The target is geranylgeranyl pyrophosphate synthase from Brassicaceae.

Target sequence: MSYIITKAESVNKALDSAVPLREPLKIHEAMRYSLLAGGKRVRPVLCIAACELVGGDESTAMPAACAVEMIHTMSLIHDDLPCMDNDDLRRGKPTNHKVFGEDVAVLAGDALLSFAFEHLALATSSDVVSPVRVVRAIGELAKAIGTEGLVAGQVVDISSEGSDRWWRK

Starting binder: MTEAEAREARRRKRNREAAFLLRLYLRMAQHLVGRPLTPEQREEAFQRNWGVFLEAMRVAGVDEGNEEGWH

Predicted complex (target, then binder):
Amino acid sequence: MSYIITKAESVNKALDSAVPLREPLKIHEAMRYSLLAGGKRVRPVLCIAACELVGGDESTAMPAACAVEMIHTMSLIHDDLPCMDNDDLRRGKPTNHKVFGEDVAVLAGDALLSFAFEHLALATSSDVVSPVRVVRAIGELAKAIGTEGLVAGQVVDISSEGSDRWWRK
Amino acid sequence: MTEAEAREARRRKRNREAAFLLRLYLRMAQHLVGRPLTPEQREEAFQRNWGVFLEAMRVAGVDEGNEEGWH
């Protein structure tokens, strides 16, 4: 527990730094709204923990940890949309599209996905991780995302009857 | 679908997602650190950490309001 809390604080700081307010302001506001809305940060912390298991450290893993959280945030924004789960609240706060509108929410999710890979590629120090190894890590994440958004929904549908997922009905 | 069937389906989904993520994070980590793992080493790391990872993911789901708690 204290390990997760401590690492989550480091992740929050890194995320805040990674996505500053800048033009276009509305998109960056929407990205930050959902990205910095809190949460236990379990996914990025476990990403860091996996790196430590194989002999690395937090600083080596932090860009990847931030990338996985950006992608998770994108999936939450998109899943909350009216054409998906149509949720008005998440953790007691208005969902992204209720604050910024559906068009901005879609774009903010798209931007988070794209920026996750930009950040992993550019924030990982080439002095610590050779570019070839960064490319390999990017490849693993990209492959997982090609199936992760669809696989998460499809895995539920495969193991349970009659899911009304937007792409299956 | 009964409530029991729906609860079991949510549990299986969470378990599959947790396993998928742990395997992904281990693969990314071996690249970032530059320490290739044999298939045996990857499976050992997975088995050793699976229970803790699954519980962490379960807690994250409860905090987000998409889990009913204990499974």
């Amino acid at each position: 527990m204290s390990y997760i809390i401590t690492k989550a604080e480091s992740v929050n700081k890194a995320l805040d730094s990674a996505v500053p307010l800048r033009e276009p302001l509305k998109i960056h506001e929407a990205m930050r709204y959902s990205l910095l809305a809190g949460g236990k940060r379990v996914r990025p912390v476990l990403c860091i923990a996996a790196c430590e298991l194989v002999g690395g450290d937090e600083s080596t893993a932090m860009p990847a940890a931030c990338a996985v959280e950006m992608i998770h945030t994108m999936s939450l924004i998109h899943d909350d949309l009216p054409c998906m789960d149509n949720d008005d609240l998440r953790r007691g706060k208005p969902t992204n599209h209720k604050v910024f509108g559906e068009d901005v929410a879609v774009l903010a999710g798209d931007a988070l996905l794209s920026f996750a890979f930009e950040h992993l590629a550019l924030a990982t120090s080439s002095d610590v991780v050779s570019p070839v190894r960064v490319v390999r890590a990017i490849g693993e994440l990209a492959k997982a995302i090609g199936t992760e958004g669809l696989v998460a929904g499809q895995v539920v549908d495969i193991s349970s009857e009659g899911s009304d997922r937007w792409w299956r009905k | 679908m009964t409530e029991a069937e729906a609860r079991e389906a949510r549990r299986r989904k969470r378990n599959r997602e947790a396993a998928f993520l742990l395997r992904l994070y281990l693969r990314m980590a071996q690249h970032l650190v530059g320490r290739p793992l044999t298939p045996e080493q990857r499976e050992e790391a997975f088995q050793r950490n699976w229970g803790v990872f699954l519980e962490a993911m379960r807690v994250a789901g409860v905090d987000e309001g998409n889990e009913e708690g204990w499974h």

All structures and binding effects described here were predicted by computation, not measured in experiments.

## Round 1

The first substitutions were E17A, M28F and R35F. Binder E17 had formed a salt bridge with target R43, M28 had packed against target L141, and R35 had hydrogen-bonded to the backbone of target V54.

Predicted binding was greatly reduced, and the variant could not be placed reliably. Lost polar bonds or a rigid ring crowding position 28 could be responsible.

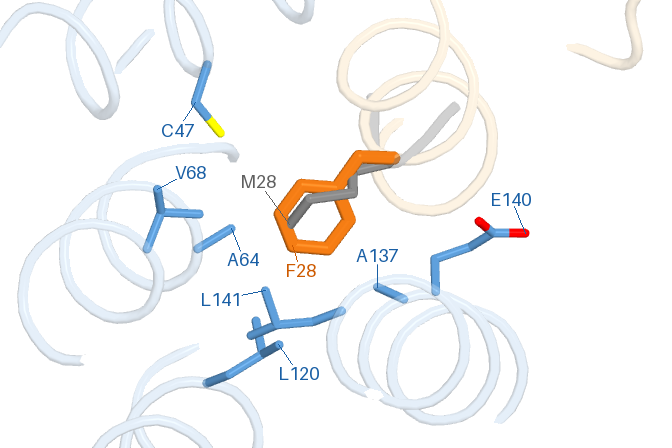
M28F near target A137, E140 and L141, with the old side chain gray, the new one orange and target residues blue. In every panel, a dashed line is a polar contact in that particular model; the text goes by what most predictions agree on, which may be fewer bonds.

## Round 2

R16E and L32Q changed the binder's first helix. R16 had grazed target V156, while L32 had rested on target A137 and made a backbone hydrogen bond to R133.

The pair reduced predicted binding. Q32 touched target V129 and A137 but lost the hydrogen bond, and the binder shifted. A polar amide may suit this nonpolar spot poorly.

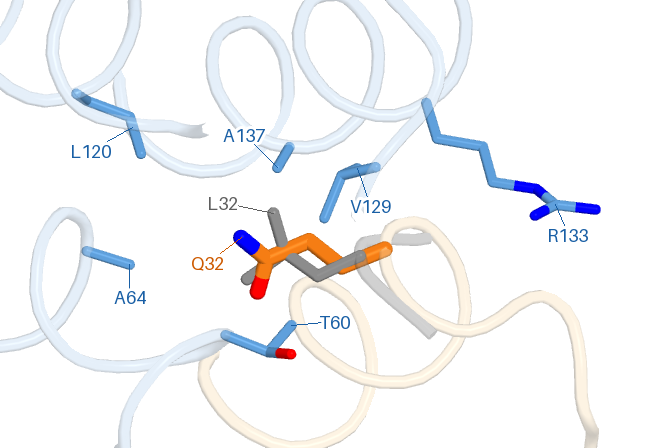
L32Q with target V129, R133 and A137.

## Round 3

L21F and F53V altered one residue in each binder helix. L21 had lain against target R43, and F53 against target L46.

Predicted binding improved, making this the current lead. V53 still met target L46, while F21 hardly reached R43. The binder moved, bringing its L22 onto target L46 and its R48 onto target L53, but breaking its E17 salt bridge. The gain may reflect this reseating more than either side chain.

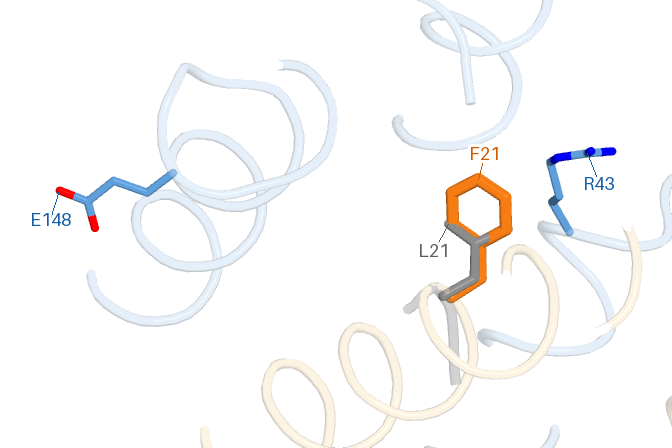
L21F beside target R43 and E148.

## Round 4

Next came Y25F and V33W. Binder Y25 had nestled among target R43, L46, C47 and V68. V33 had touched target V54 and G56, with a backbone hydrogen bond to R133.

Predicted binding was reduced. F25 kept the same neighbors without its hydroxyl. W33 extended to target T60 and V128 but lost the R133 bond, suggesting that its bulk displaced the helix end.

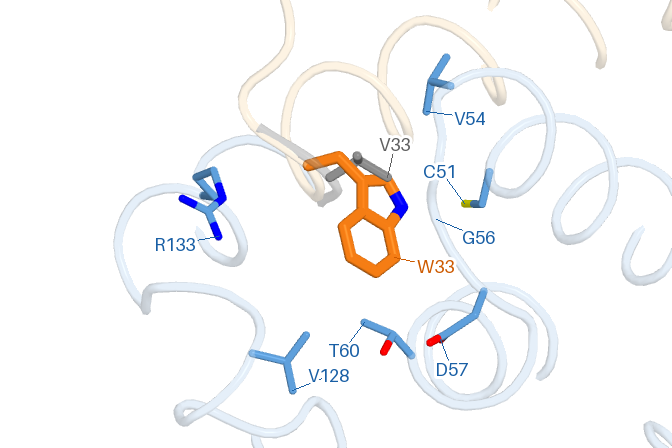
V33W among target V54, G56, T60, V128 and R133.

## Round 5

This round combined A29K, N49Q and V52I. Binder A29 had sat against target A50 and C51. In the second helix, N49 had bonded to the backbone of target L46 and touched L53, while V52 had contacted target I4 and L46.

Predicted binding was sharply reduced, with no dependable placement. All three side chains grew, and a long, charged lysine seems especially hard to fit in alanine's space.

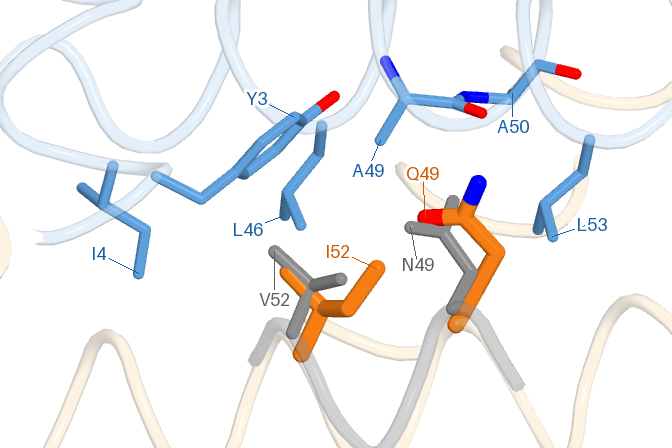
N49Q and V52I near target I4, L46 and L53.

## Round 6

L22Y was paired with E68Q. Binder L22 had packed against target L46, and E68, in the tail, had hydrogen-bonded to the backbone of target R91.

The result was reduced predicted binding. Y22 stayed on target L46, but Q68 only brushed R90. Binder N49 and V52 both lost target L46, perhaps because tyrosine crowded their shared partner.

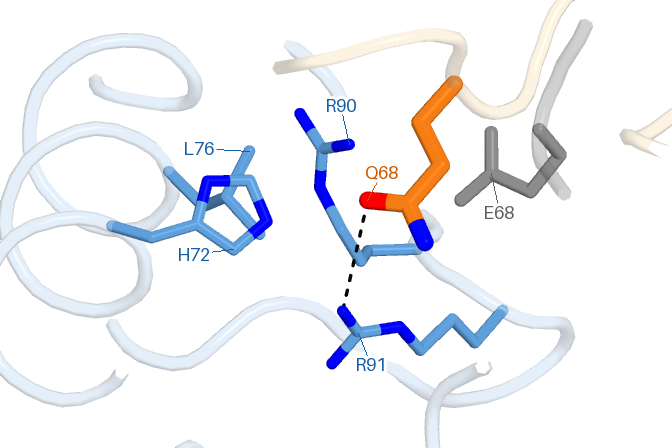
E68Q near target R90 and R91.

## Round 7

The substitutions were E17Q and H31K. Binder E17 had only skimmed target R43 in the current lead. H31 had lain across target R136, A137 and E140, hydrogen-bonding to the last.

Predicted binding was essentially unchanged, and the lead stayed. Q17 had no stable partner. K31 still touched target R136 and A137 and formed a salt bridge with E140, apparently a fair substitute for histidine's bond.

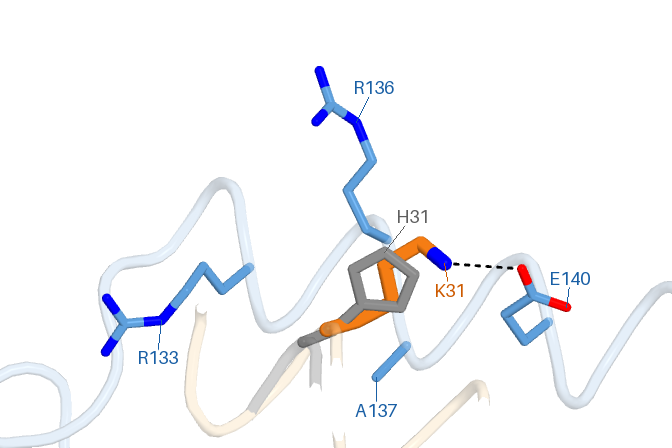
H31K with target R136, A137 and E140.

## Round 8

A29E and L32N were tried together. Binder A29 had faced target A50 and C51, and L32 had contacted target A137 and the nearby R133.

A large reduction in predicted binding followed, leaving no trustworthy pose. Both substitutions put polar groups at sites of nonpolar packing, where shedding water would probably be costly.

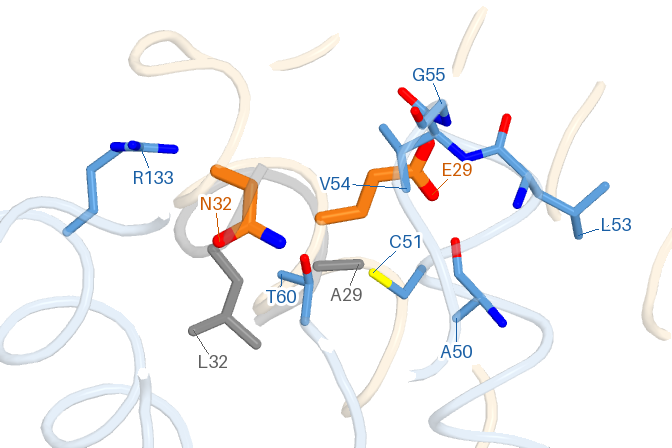
L32N and A29E, laid onto the earlier design's pose, near target A50, C51 and R133.

## Round 9

A29Q and E68R replaced the binder's methyl group against target A50 and C51 and its tail glutamate bonded to target R91.

Predicted binding was strongly reduced. Q29 reached on to target A61, R68 found no steady partner, and binder L22 and N49 lost their contacts with target L46. Lysine, glutamate and glutamine at 29 had all accompanied large losses, suggesting a need for something small and nonpolar, although none was tested alone.

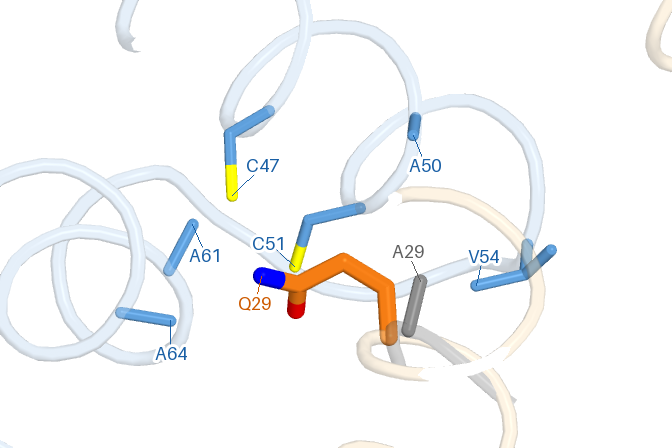
A29Q among target A50, C51 and A61.

## Round 10

This variant carried F20L, L26M and E68R. Binder F20 had covered target A144 and L150, L26 had touched target A50, and E68 had bonded to the backbone of target R91.

Together they reduced predicted binding. M26 kept its contact, but L20 no longer held the target, possibly lacking the ring's reach. R68 formed salt bridges with target D80 and D87, though the like charge of target R90 nearby may have offset them.

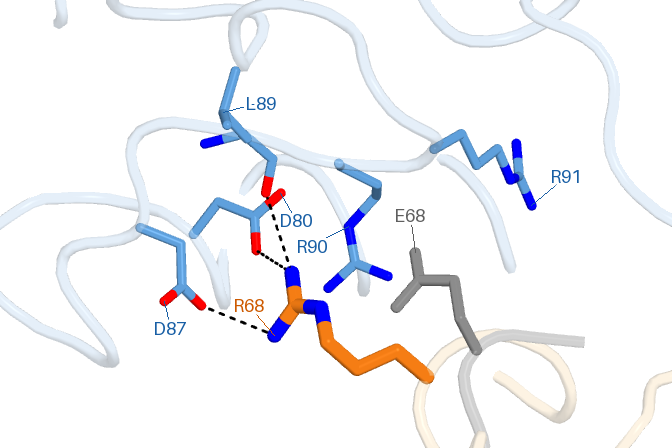
E68R with target D80, D87 and R90.

## Round 11

E55P and E68L replaced two binder glutamates. E55, in the second helix, had leaned on target I4, while E68 had tied the tail to target R91.

Predicted binding was heavily reduced. P55 lost contact, L68 merely grazed target R43, and the binder shifted, its N49 and V52 leaving target L46. Proline lacks the backbone hydrogen that a helix needs and may have distorted this one.

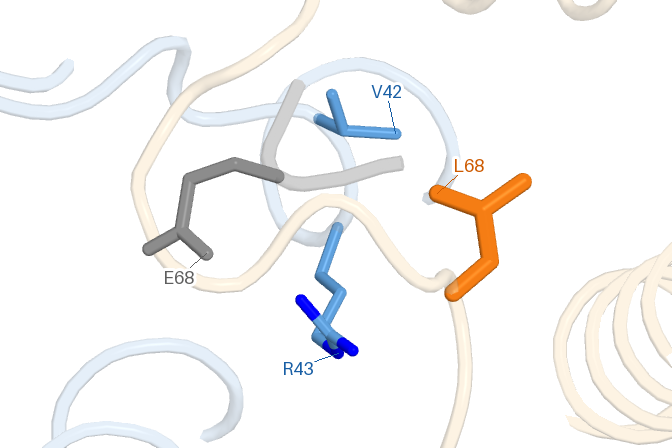
E68L near target V42 and R43, with the old binder laid onto the new pose.

## Round 12

F21I, E55D and E68Q came next. Binder F21 had lightly touched target R43, E55 had packed against target I4, and E68 had bonded to target R91.

Predicted binding stayed about the same, so the lead was kept. I21 and D55 made only faint contacts, but Q68 hydrogen-bonded to target R90 and binder E17 regained its salt bridge with target R43. Gains and losses may have balanced.

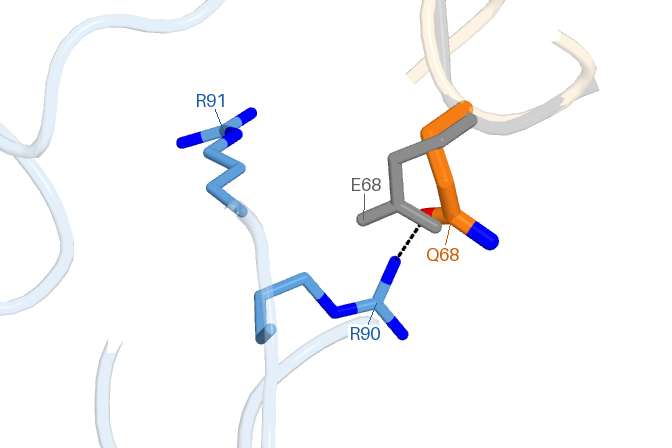
E68Q beside target R90 and R91.

## Round 13

F21L restored the binder's original leucine, alongside E64K in the tail. F21 had made little contact with target R43, and E64 had no lasting partner in the current lead.

Predicted binding was improved, and the variant became the current lead. L21 packed against target R43, the binder's E17 salt bridge returned, and binder A56 and V59 met target I4. Leucine may fit along arginine's stem better than a ring does. K64 made no steady contact, but an effect of its charge cannot be excluded.

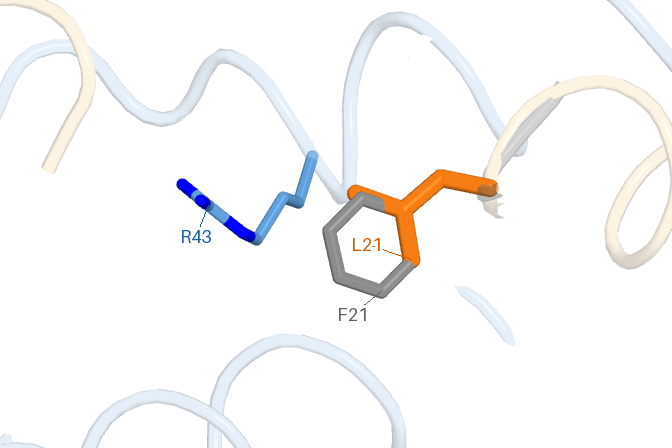
F21L next to target R43.

## Round 14

V33I and A56P changed both binder helices. V33 had packed against target V54 and G56 and bonded through its backbone to R133. A56 had touched target I4 and V42.

Predicted binding was much reduced. I33 reached target T60 but, like tryptophan earlier, lost the R133 bond. P56 exchanged target V42 for V45, and binder R48 and V52 lost packing contacts, consistent with proline disturbing the second helix.

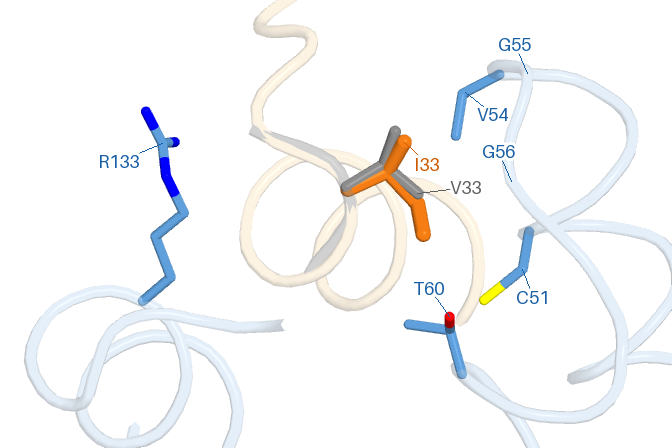
V33I among target V54, G56, T60 and R133.

## Round 15

F20Q and Y25W replaced two binder aromatics. F20 had rested on target A144, and Y25 among target R43, L46, C47 and V68.

This greatly reduced predicted binding. Q20 had no stable contact. W25 lost target R43, as did binder E17. The larger ring may have fitted poorly, while glutamine, like leucine before it, did not reproduce phenylalanine's packing.

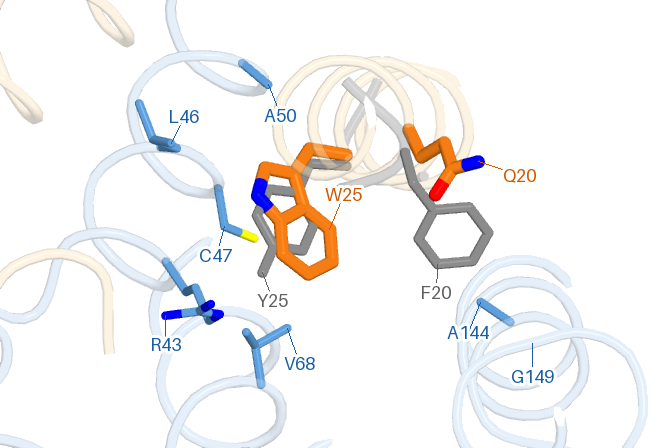
Y25W and F20Q with target R43, L46, C47, V68 and A144.

## Round 16

The substitutions were A6K, V53F and G69A. Binder A6 had no steady target contact, V53 had packed against target L46, and G69 had grazed target K40 and V42.

Predicted binding improved, giving a new current lead. K6 stayed free, the restored F53 met target L46, and A69 packed against target K40. Binder N49 regained its hydrogen bond to target L46. Alanine may have steadied the tail and phenylalanine filled more space, but their effects were not separated.

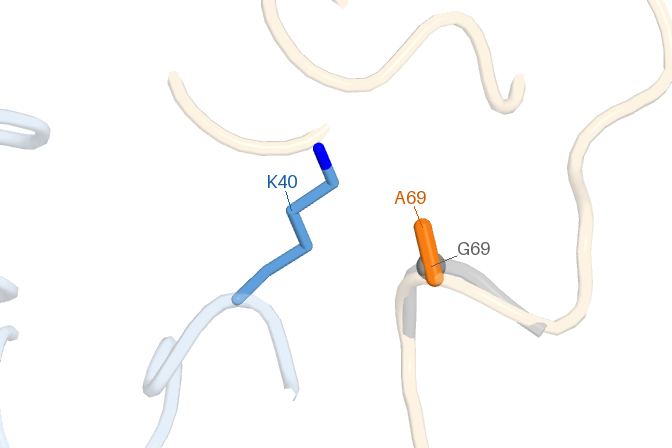
G69A beside target K40.

## What the target favors

The round 16 design was the best overall, with a confidently modelled interface and predicted binding greatly improved over the start. Both round 3 substitutions had been reversed, leaving only A6K, E64K and G69A.

Final binder: MTEAEKREARRRKRNREAAFLLRLYLRMAQHLVGRPLTPEQREEAFQRNWGVFLEAMRVAGVDKGNEEAWH

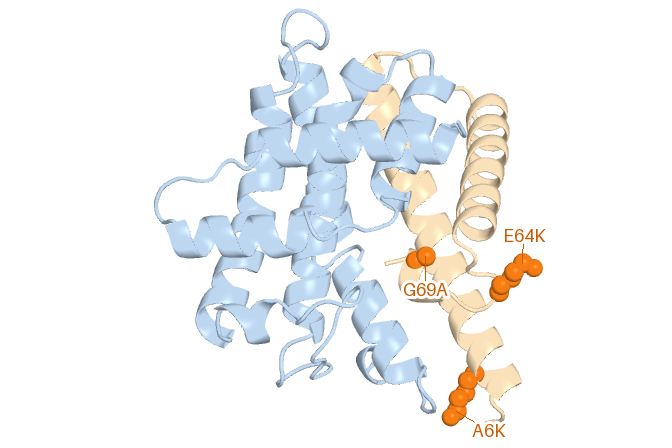
The final complex, with the target pale blue, the binder pale orange and side chains that differ from the start as orange spheres.

The predictions favor a largely nonpolar first helix: F20 on target A144, L21 on target R43, L24 and M28 on target L141, and Y25 among target R43, L46, C47 and V68. They favor a small A29 against target A50 and C51, followed by L32 and V33, whose backbones bond to target R133. Around this core, binder E17 and R27 pair with the opposite charges of target R43 and E140, and position 31 appears to accept histidine or lysine.

On the second helix, they favor nonpolar residues at 52, 53 and 56 over target I4, V42 and L46, and in the tail, A69 against target K40.

Since substitutions always came in groups, individual preferences remain inferences. The predictions argue against long polar residues at 29, polar ones at 32, extra bulk at 33, replacing the rings at 20 or 25, and proline within the second helix.